# Nanobody mutations against a SnoaL-like protein

The target is a SnoaL-like protein from Panacagrimonas: MKDLVALSNRIVAAYNAKDFDTLKSLVHPDLDFSHVNRGFSYSKRDDLIAVLQMFAGELMPDRQMGKLERSVVDGDVIVRVASWGGTARADIPGFGSAGDRIGITICSILRFDDAGLLVEWKDFG

The starting nanobody, numbered sequentially along its chain, is: QVQLVESGGGLVQAGDSLRLSCAASGRTDEIYHMAWFRQAPGKEREFVAAIVSFISRTYYADSVRGRFTISKDNAKNTVNLRMNSLKSEDTAIYYCAAALQLLAPSQLTPEQFDYWGQGTQVTVSS

Folding the sequences together gives this model.
């Protein structure tokens, strides 16, 4: 039986550490990602990784997914509520102006396959 | 809504330079990418160049790398395409486009762009 809390925590740890090699190893190549209310979507793991690298390198180098406030597990799906934030290095559309401290609460729906790879990631926030 | 208006097209000789401009208006604070695409007669619309609207990151199609330069005027909501060493193969309608999400390089395709200009004709005679 997969421990989805532990699997999801490994995703967040790799994300926070900017460890994109580890993140790649945890995510299915055909990952379906969306940021639902913002209208962003990526249907390939490597496209998401490229965007995350730009965000971590140029846009918000100190961004972190923060404290896990709540989780609900049902089958192969975990829903996570956690803070997210960082300091904007540029005027980022929909987030803020250069120098702004950004802090929001994100609800994330994560689904894993039988091998424990992330196959779906939907953010609400 | 975002409106995009291209200018600067025309008829030039092979080897000449030309500068296209794209003026953006409306809700431009939602734009992540500005890009140029082109469409030659009988061909599909193809990617030329893109810039991330709020940092200096740029991308180019292999066919134009080293000859074309995309830039953003920080004082204006305009994006320019300077085209040097023009060839007859560069003859096309050039379109300005804007995307409302941050795109990976492999996603720089027409279907990922939300707003389009009317196009401006560039004709390069040999």
């Amino acid at each position: 039986m997969k421990d989805l809390v532990a699997l999801s925590n490994r995703i967040v740890a790799a994300y926070n550490a900017k460890d994109f090699d580890t993140l790649k190893s945890l995510v299915h190549p055909d990952l379906d990602f969306s940021h639902v209310n913002r209208g962003f979507s990526y249907s390939k793991r490597d496209d998401l990784i490229a965007v995350l690298q730009m965000f971590a390198g140029e846009l918000m180098p100190d961004r972190q997914m923060g404290k896990l406030e709540r989780s609900v597990v049902d089958g192969d799906v975990i829903v996570r509520v956690a803070s997210w934030g960082g300091t904007a290095r540029a005027d980022i559309p929909g987030f803020g102006s250069a120098g702004d401290r950004i802090g929001i609460t994100i609800c994330s729906i994560l689904r894993f396959d039988d091998a424990g790879l992330l196959v779906e990631w939907k953010d609400f926030g | 809504q975002v409106q995009l208006v291209e200018s600067g097209g025309g008829l030039v000789q092979a080897g000449d330079s030309l500068r296209l401009s794209c003026a953006a208006s409306g809700r431009t604070d939602e734009i992540y990418h500005m890009a140029w695409f082109r469409q030659a007669p009988g061909k599909e619309r193809e990617f030329v160049a893109a810039i991330v609207s709020f940092i200096s990151r740029t991308y180019y199609a292999d066919s134009v790398r080293g000859r074309f330069t995309i830039s953003k005027d920080n004082a204006k909501n305009t994006v320019n395409l300077r085209m040097n060493s023009l060839k007859s193969e560069d003859t096309a309608i050039y379109y300005c486009a804007a995307a409302l999400q941050l795109l990976a390089p492999s996603q720089l395709t027409p279907e990922q762009f939300d707003y389009w200009g009317q196009g401006t004709q560039v004709t390069v005679s040999s």

Every structure and binding effect here comes from prediction, so treat each as a presumably reasonable guess rather than a measurement.

## Design 1

We begin with Asp29 to Glu, Arg57 to Tyr, Leu102 to Val and Pro105 to Lys, together predicted to be very harmful. No reliable pose emerges, so we can only infer why. Tyrosine cannot reproduce Arg57's salt bridge to the target's Glu58, and valine may fall short of the target's Val51 and Met54, where Leu102 rests. The starting sequence remains our working design.

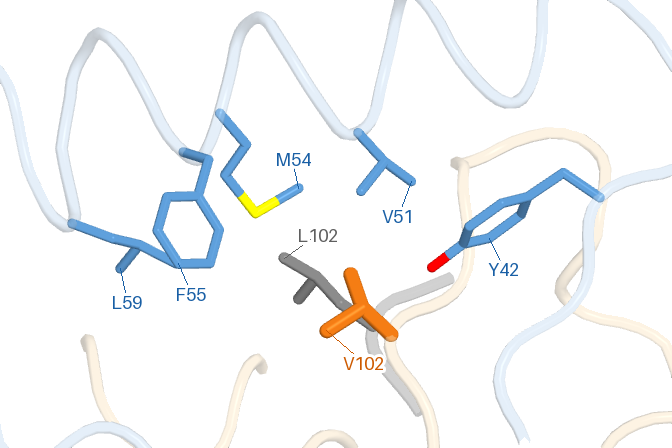
Leu102 to Val, overlaid on the earlier pose near target Tyr42, Val51 and Met54, with the old side chain gray, the new orange and target residues blue. Dashes in these pictures mark polar contacts in a single prediction; only those that persist from model to model count as bonds in the text.

## Design 2

Asp29 to Glu with Tyr59 to Trp is predicted to be harmless, leaving things about level. Position 29, in CDR1, still grazes the target's Pro93. In CDR2, the larger Trp59 settles against the target's Met54, but Arg57 loses its hold there, perhaps an even trade. We keep neither mutation.

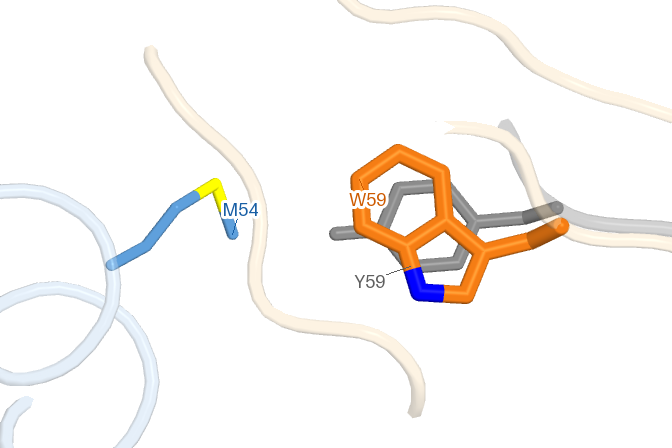
Tyr59 to Trp beside target Met54.

## Design 3

Now take Gln101 to Phe and Gln107 to Asn, both in CDR3. The pair is predicted to be very harmful. Gln101 lay against the target's Phe40 and hydrogen-bonded to its Ser41 backbone; phenylalanine, with no polar group, meets Gly39 instead. The shorter Asn107 hardly reaches the target's Tyr42 and Asp47. Either loss could matter.

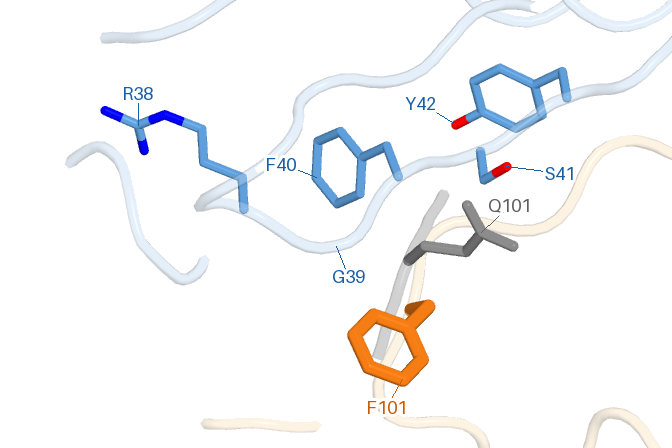
Gln101 to Phe near target Gly39, Phe40 and Ser41.

## Design 4

Glu30 to Asp, Phe54 to Ser, Gln107 to Glu and Gln112 to Arg are jointly predicted to be helpful. Ser54 gives up the ring's packing on the target's Leu59 and Pro93 but hydrogen-bonds to its Asp91 backbone. Arg112 reaches the target's Ser41 backbone, where glutamine had no lasting contact.

Asp30 still skims the target's Pro93, and Glu107 keeps its packing despite a like charge on the target's nearby Asp47. The new hydrogen bonds may outweigh that repulsion, though we cannot apportion credit. This becomes the working design.

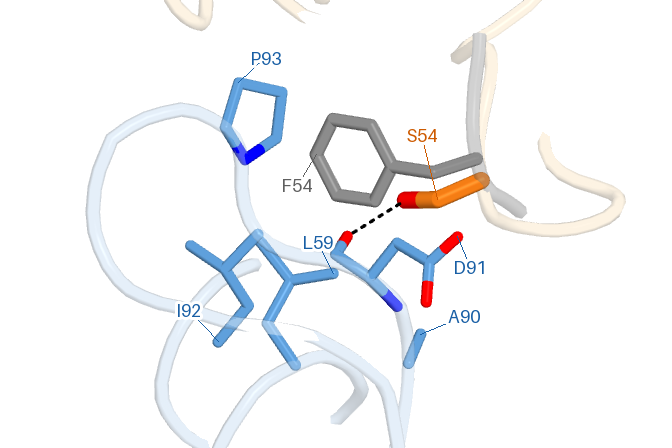
Phe54 to Ser near target Leu59, Asp91 and Pro93.

## Design 5

Next come Ile31 to Leu, Tyr32 to Val, Tyr59 to His and Leu102 to Phe, a set predicted to be harmful. Phe102 spreads over more hydrophobic target surface, adding Phe40, Phe55, Leu59 and Ile92. But Val32 loses tyrosine's packing on the target's Phe40 and its hydrogen bond to the Pro93 backbone, while positions 31 and 59 lose their faint contacts. Extra packing apparently does not compensate.

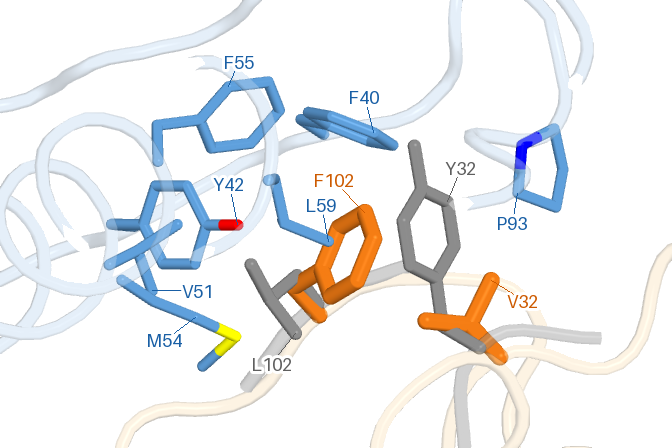
Leu102 to Phe and Tyr32 to Val near target Phe40, Phe55 and Pro93.

## Design 6

Changing Ser54 to Ile and Tyr59 to Met is predicted to be harmful. Isoleucine recovers the target's Leu59 and Pro93, but has no hydroxyl for its Asp91 backbone. Met59 finds no stable contact, and Arg57 slips off the target's Met54. The lost hydrogen bond is a plausible contributor.

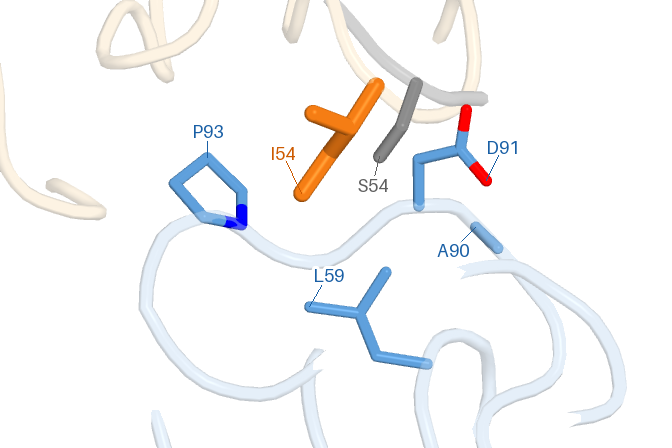
Ser54 to Ile near target Leu59, Asp91 and Pro93.

## Design 7

Here we combine Tyr32 to Met, Ser54 to Gly, Leu102 to His and Arg112 to Phe, and the result is predicted to be very harmful. The side chains at 32, 54 and 112 lose their hydrogen bonds to the target backbone at Pro93, Asp91 and Ser41, which probably explains much of the damage. His102 also shifts from the target's Val51 toward Leu59.

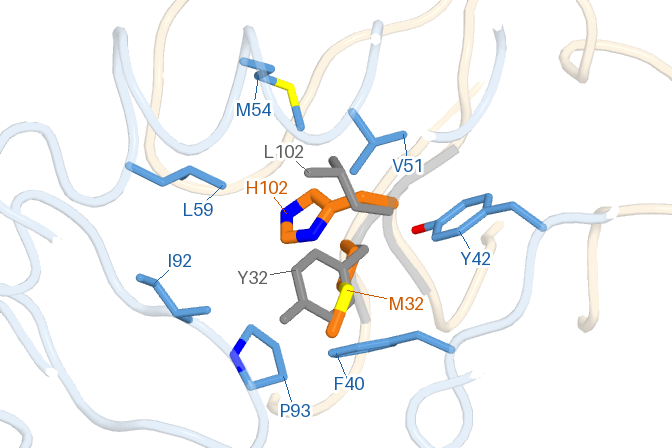
Leu102 to His and Tyr32 to Met near target Val51, Leu59 and Pro93.

## Design 8

Asp30 to Phe, Tyr59 to Ser, Gln101 to Ser and Leu102 to Met are predicted to be harmful as a group. Phe30 gains the target's Gly94, and Met102 extends to its Phe55 and Leu59. Ser59 loses touch, while Ser101 bonds to the target backbone at Gly39 instead of Ser41. Glutamine's reach may matter, but these contacts give no clear answer.

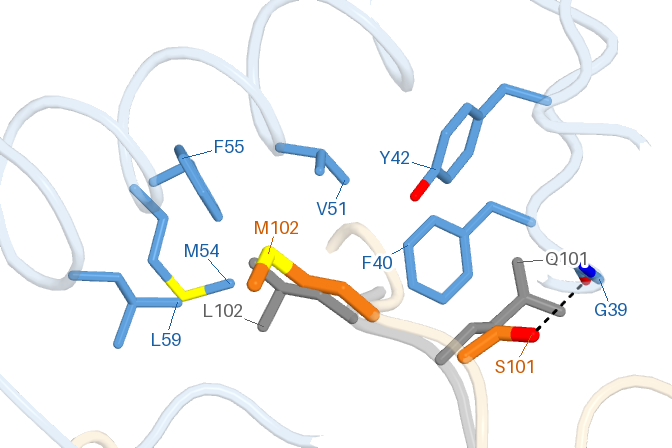
Leu102 to Met and Gln101 to Ser near target Gly39, Phe40 and Phe55.

## Design 9

What about Asp29 to Ser with Asp114 to Asn? This pair is predicted to be helpful. Position 29 still only brushes the target's Pro93, and 114 makes no lasting contact. Elsewhere, Gln101 gains a hydrogen bond to the target's Tyr42, while Ile55 leaves its Leu59. Both mutations remove negative charge, which may suit a target site bearing Asp47, Glu58 and Asp91. We carry both into the working design.

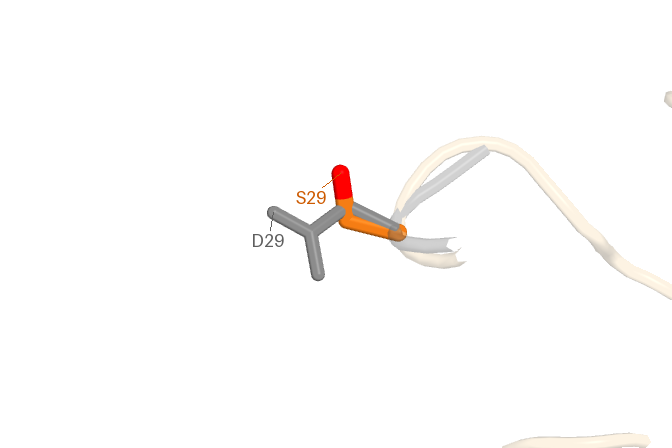
Asp29 to Ser, with no target residue close enough to draw.

## Design 10

With Ile31 to Trp and Glu107 to Phe, the change is predicted to be harmful. Trp31 remains peripheral. Phe107 removes the repulsion with the target's Asp47, and Arg112 forms a salt bridge there. However, Phe107 trades the target's Tyr42 for Asp46, and Asp47 loses its packing with our Ala104 and its hydrogen bond with our Ser106. That rearrangement may cost more than the charge relief gains.

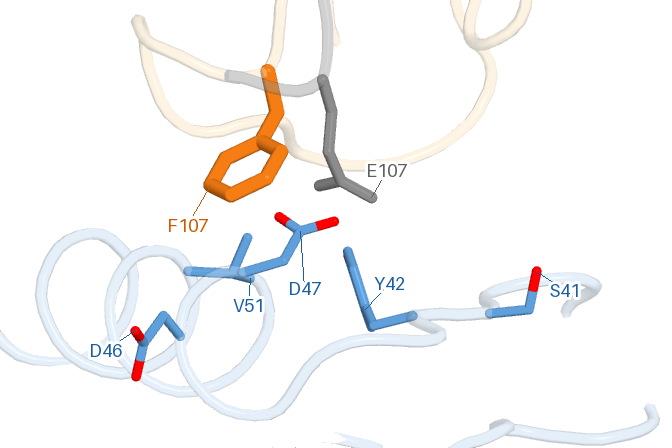
Glu107 to Phe near target Tyr42, Asp46 and Asp47.

## Design 11

Ser29 to Thr, Ser54 to Leu, Leu102 to Ile and Leu103 to Ala together are predicted to be very harmful. The pose is too uncertain to read. Leucine cannot supply Ser54's hydroxyl, and reshaping both CDR3 leucines may spoil the fit against the target's Val51 and Met54.

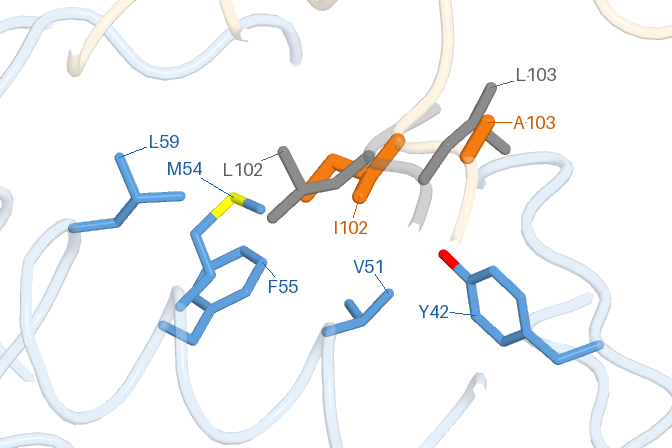
Leu102 to Ile and Leu103 to Ala, with target Tyr42, Val51 and Met54.

## Design 12

Pairing Gln101 to Ser with Leu102 to Tyr is predicted to be harmful. Ser101 stays against the target's Phe40 but loses the hydrogen bonds to Ser41 and Tyr42, presumably because it is too short. Tyr102 keeps its backbone bond to the target's Tyr42 and exchanges Val51 for Phe40 and Leu59.

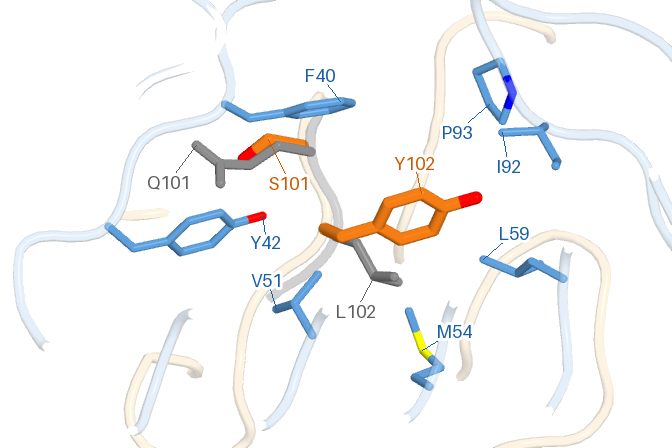
Leu102 to Tyr and Gln101 to Ser near target Phe40, Tyr42 and Leu59.

## Design 13

Tyr59 to Trp, this time with Leu103 to Gly, is predicted to be very harmful. Trp59 again meets the target's Met54. It was tolerated in design 2, on an earlier background, so suspicion falls on Gly103. Leu103 only skims the target, yet Gln101 now loses its hydrogen bonds to the target's Ser41 and Tyr42. Perhaps the leucine holds CDR3 in shape.

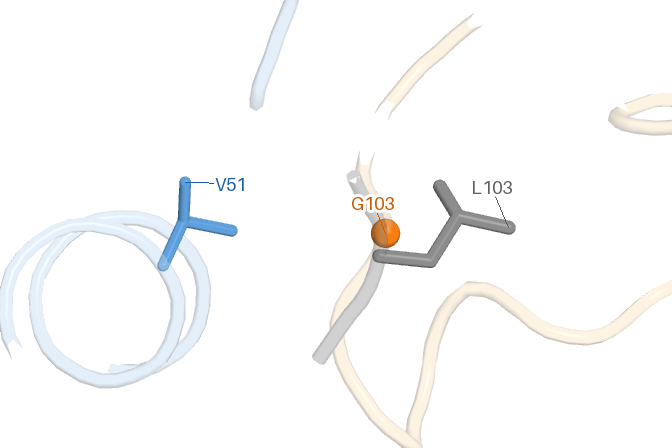
Leu103 to Gly beside target Val51.

## Design 14

Consider Ser54 to Gly, Ile55 to Leu, Leu102 to Met and Leu103 to Asp. These are predicted to be very harmful, and yield no trustworthy pose. Glycine removes the hydroxyl that bonded to the target's Asp91, and Asp103 could put a charge beside its hydrophobic Val51 and Met54. We cannot separate their effects.

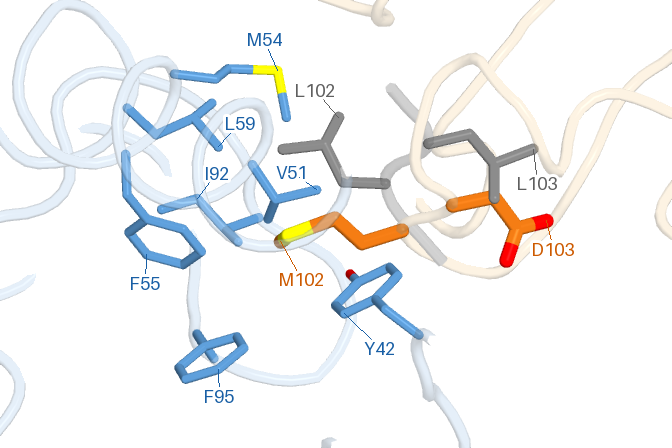
Leu102 to Met and Leu103 to Asp, with target Val51, Met54 and Phe55.

## Design 15

Ala104 to Gly plus Arg112 to Gln is predicted to be very harmful. Gly104 lacks the methyl group that rested on the target's Asp47, and may loosen the loop. Gln112 no longer reaches the target's Ser41 backbone, and Gln101 loses its bond to the target's Tyr42. New packing elsewhere seemingly cannot make up for this.

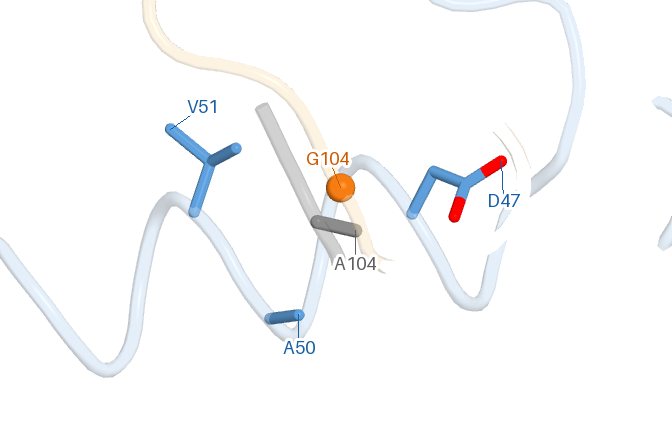
Ala104 to Gly near target Asp47, Ala50 and Val51.

## What this target wants

The best is design 9, predicted to be a large improvement on the start, with a confidently modelled interface. It carries Ser29, Asp30, Ser54, Glu107, Arg112 and Asn114.

Its sequence is: QVQLVESGGGLVQAGDSLRLSCAASGRTSDIYHMAWFRQAPGKEREFVAAIVSSISRTYYADSVRGRFTISKDNAKNTVNLRMNSLKSEDTAIYYCAAALQLLAPSELTPERFNYWGQGTQVTVSS

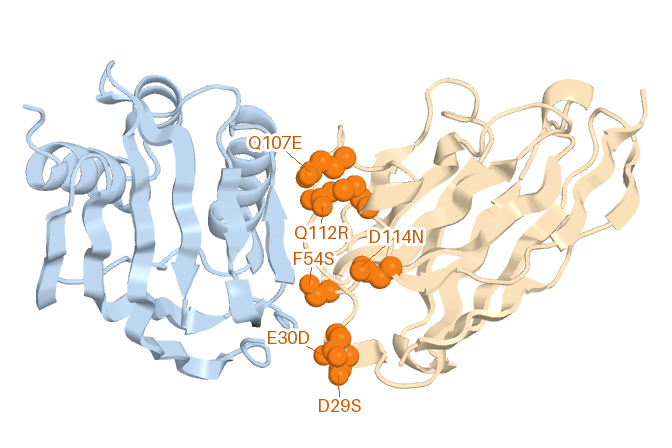
The final complex, with the target pale blue, the nanobody pale orange and mutated side chains as orange spheres.

Mutations always came in groups, so preferences at single positions are inferences. The predictions favor side chains that hydrogen-bond to the target's backbone: Tyr32 and the small, polar Ser54 for the target loop at Pro93 and Asp91, and the long, polar Gln101 and Arg112 for its strand at Ser41.

Along the target's helical surface, they favor leucine at 102, packing on Val51 and Met54 while its backbone bonds to Tyr42, with Leu103 alongside. Ile55 and the positively charged Arg57 meet the target's Glu58, while the small Ala104 and Ser106 hold its Asp47. Glu107 is tolerated there despite its charge, and neutral residues at 29 and 114 appear welcome.

The predictions argue against glycine at 103 or 104, against replacing the leucine pair, and against trading hydrogen bonds for extra hydrophobic bulk.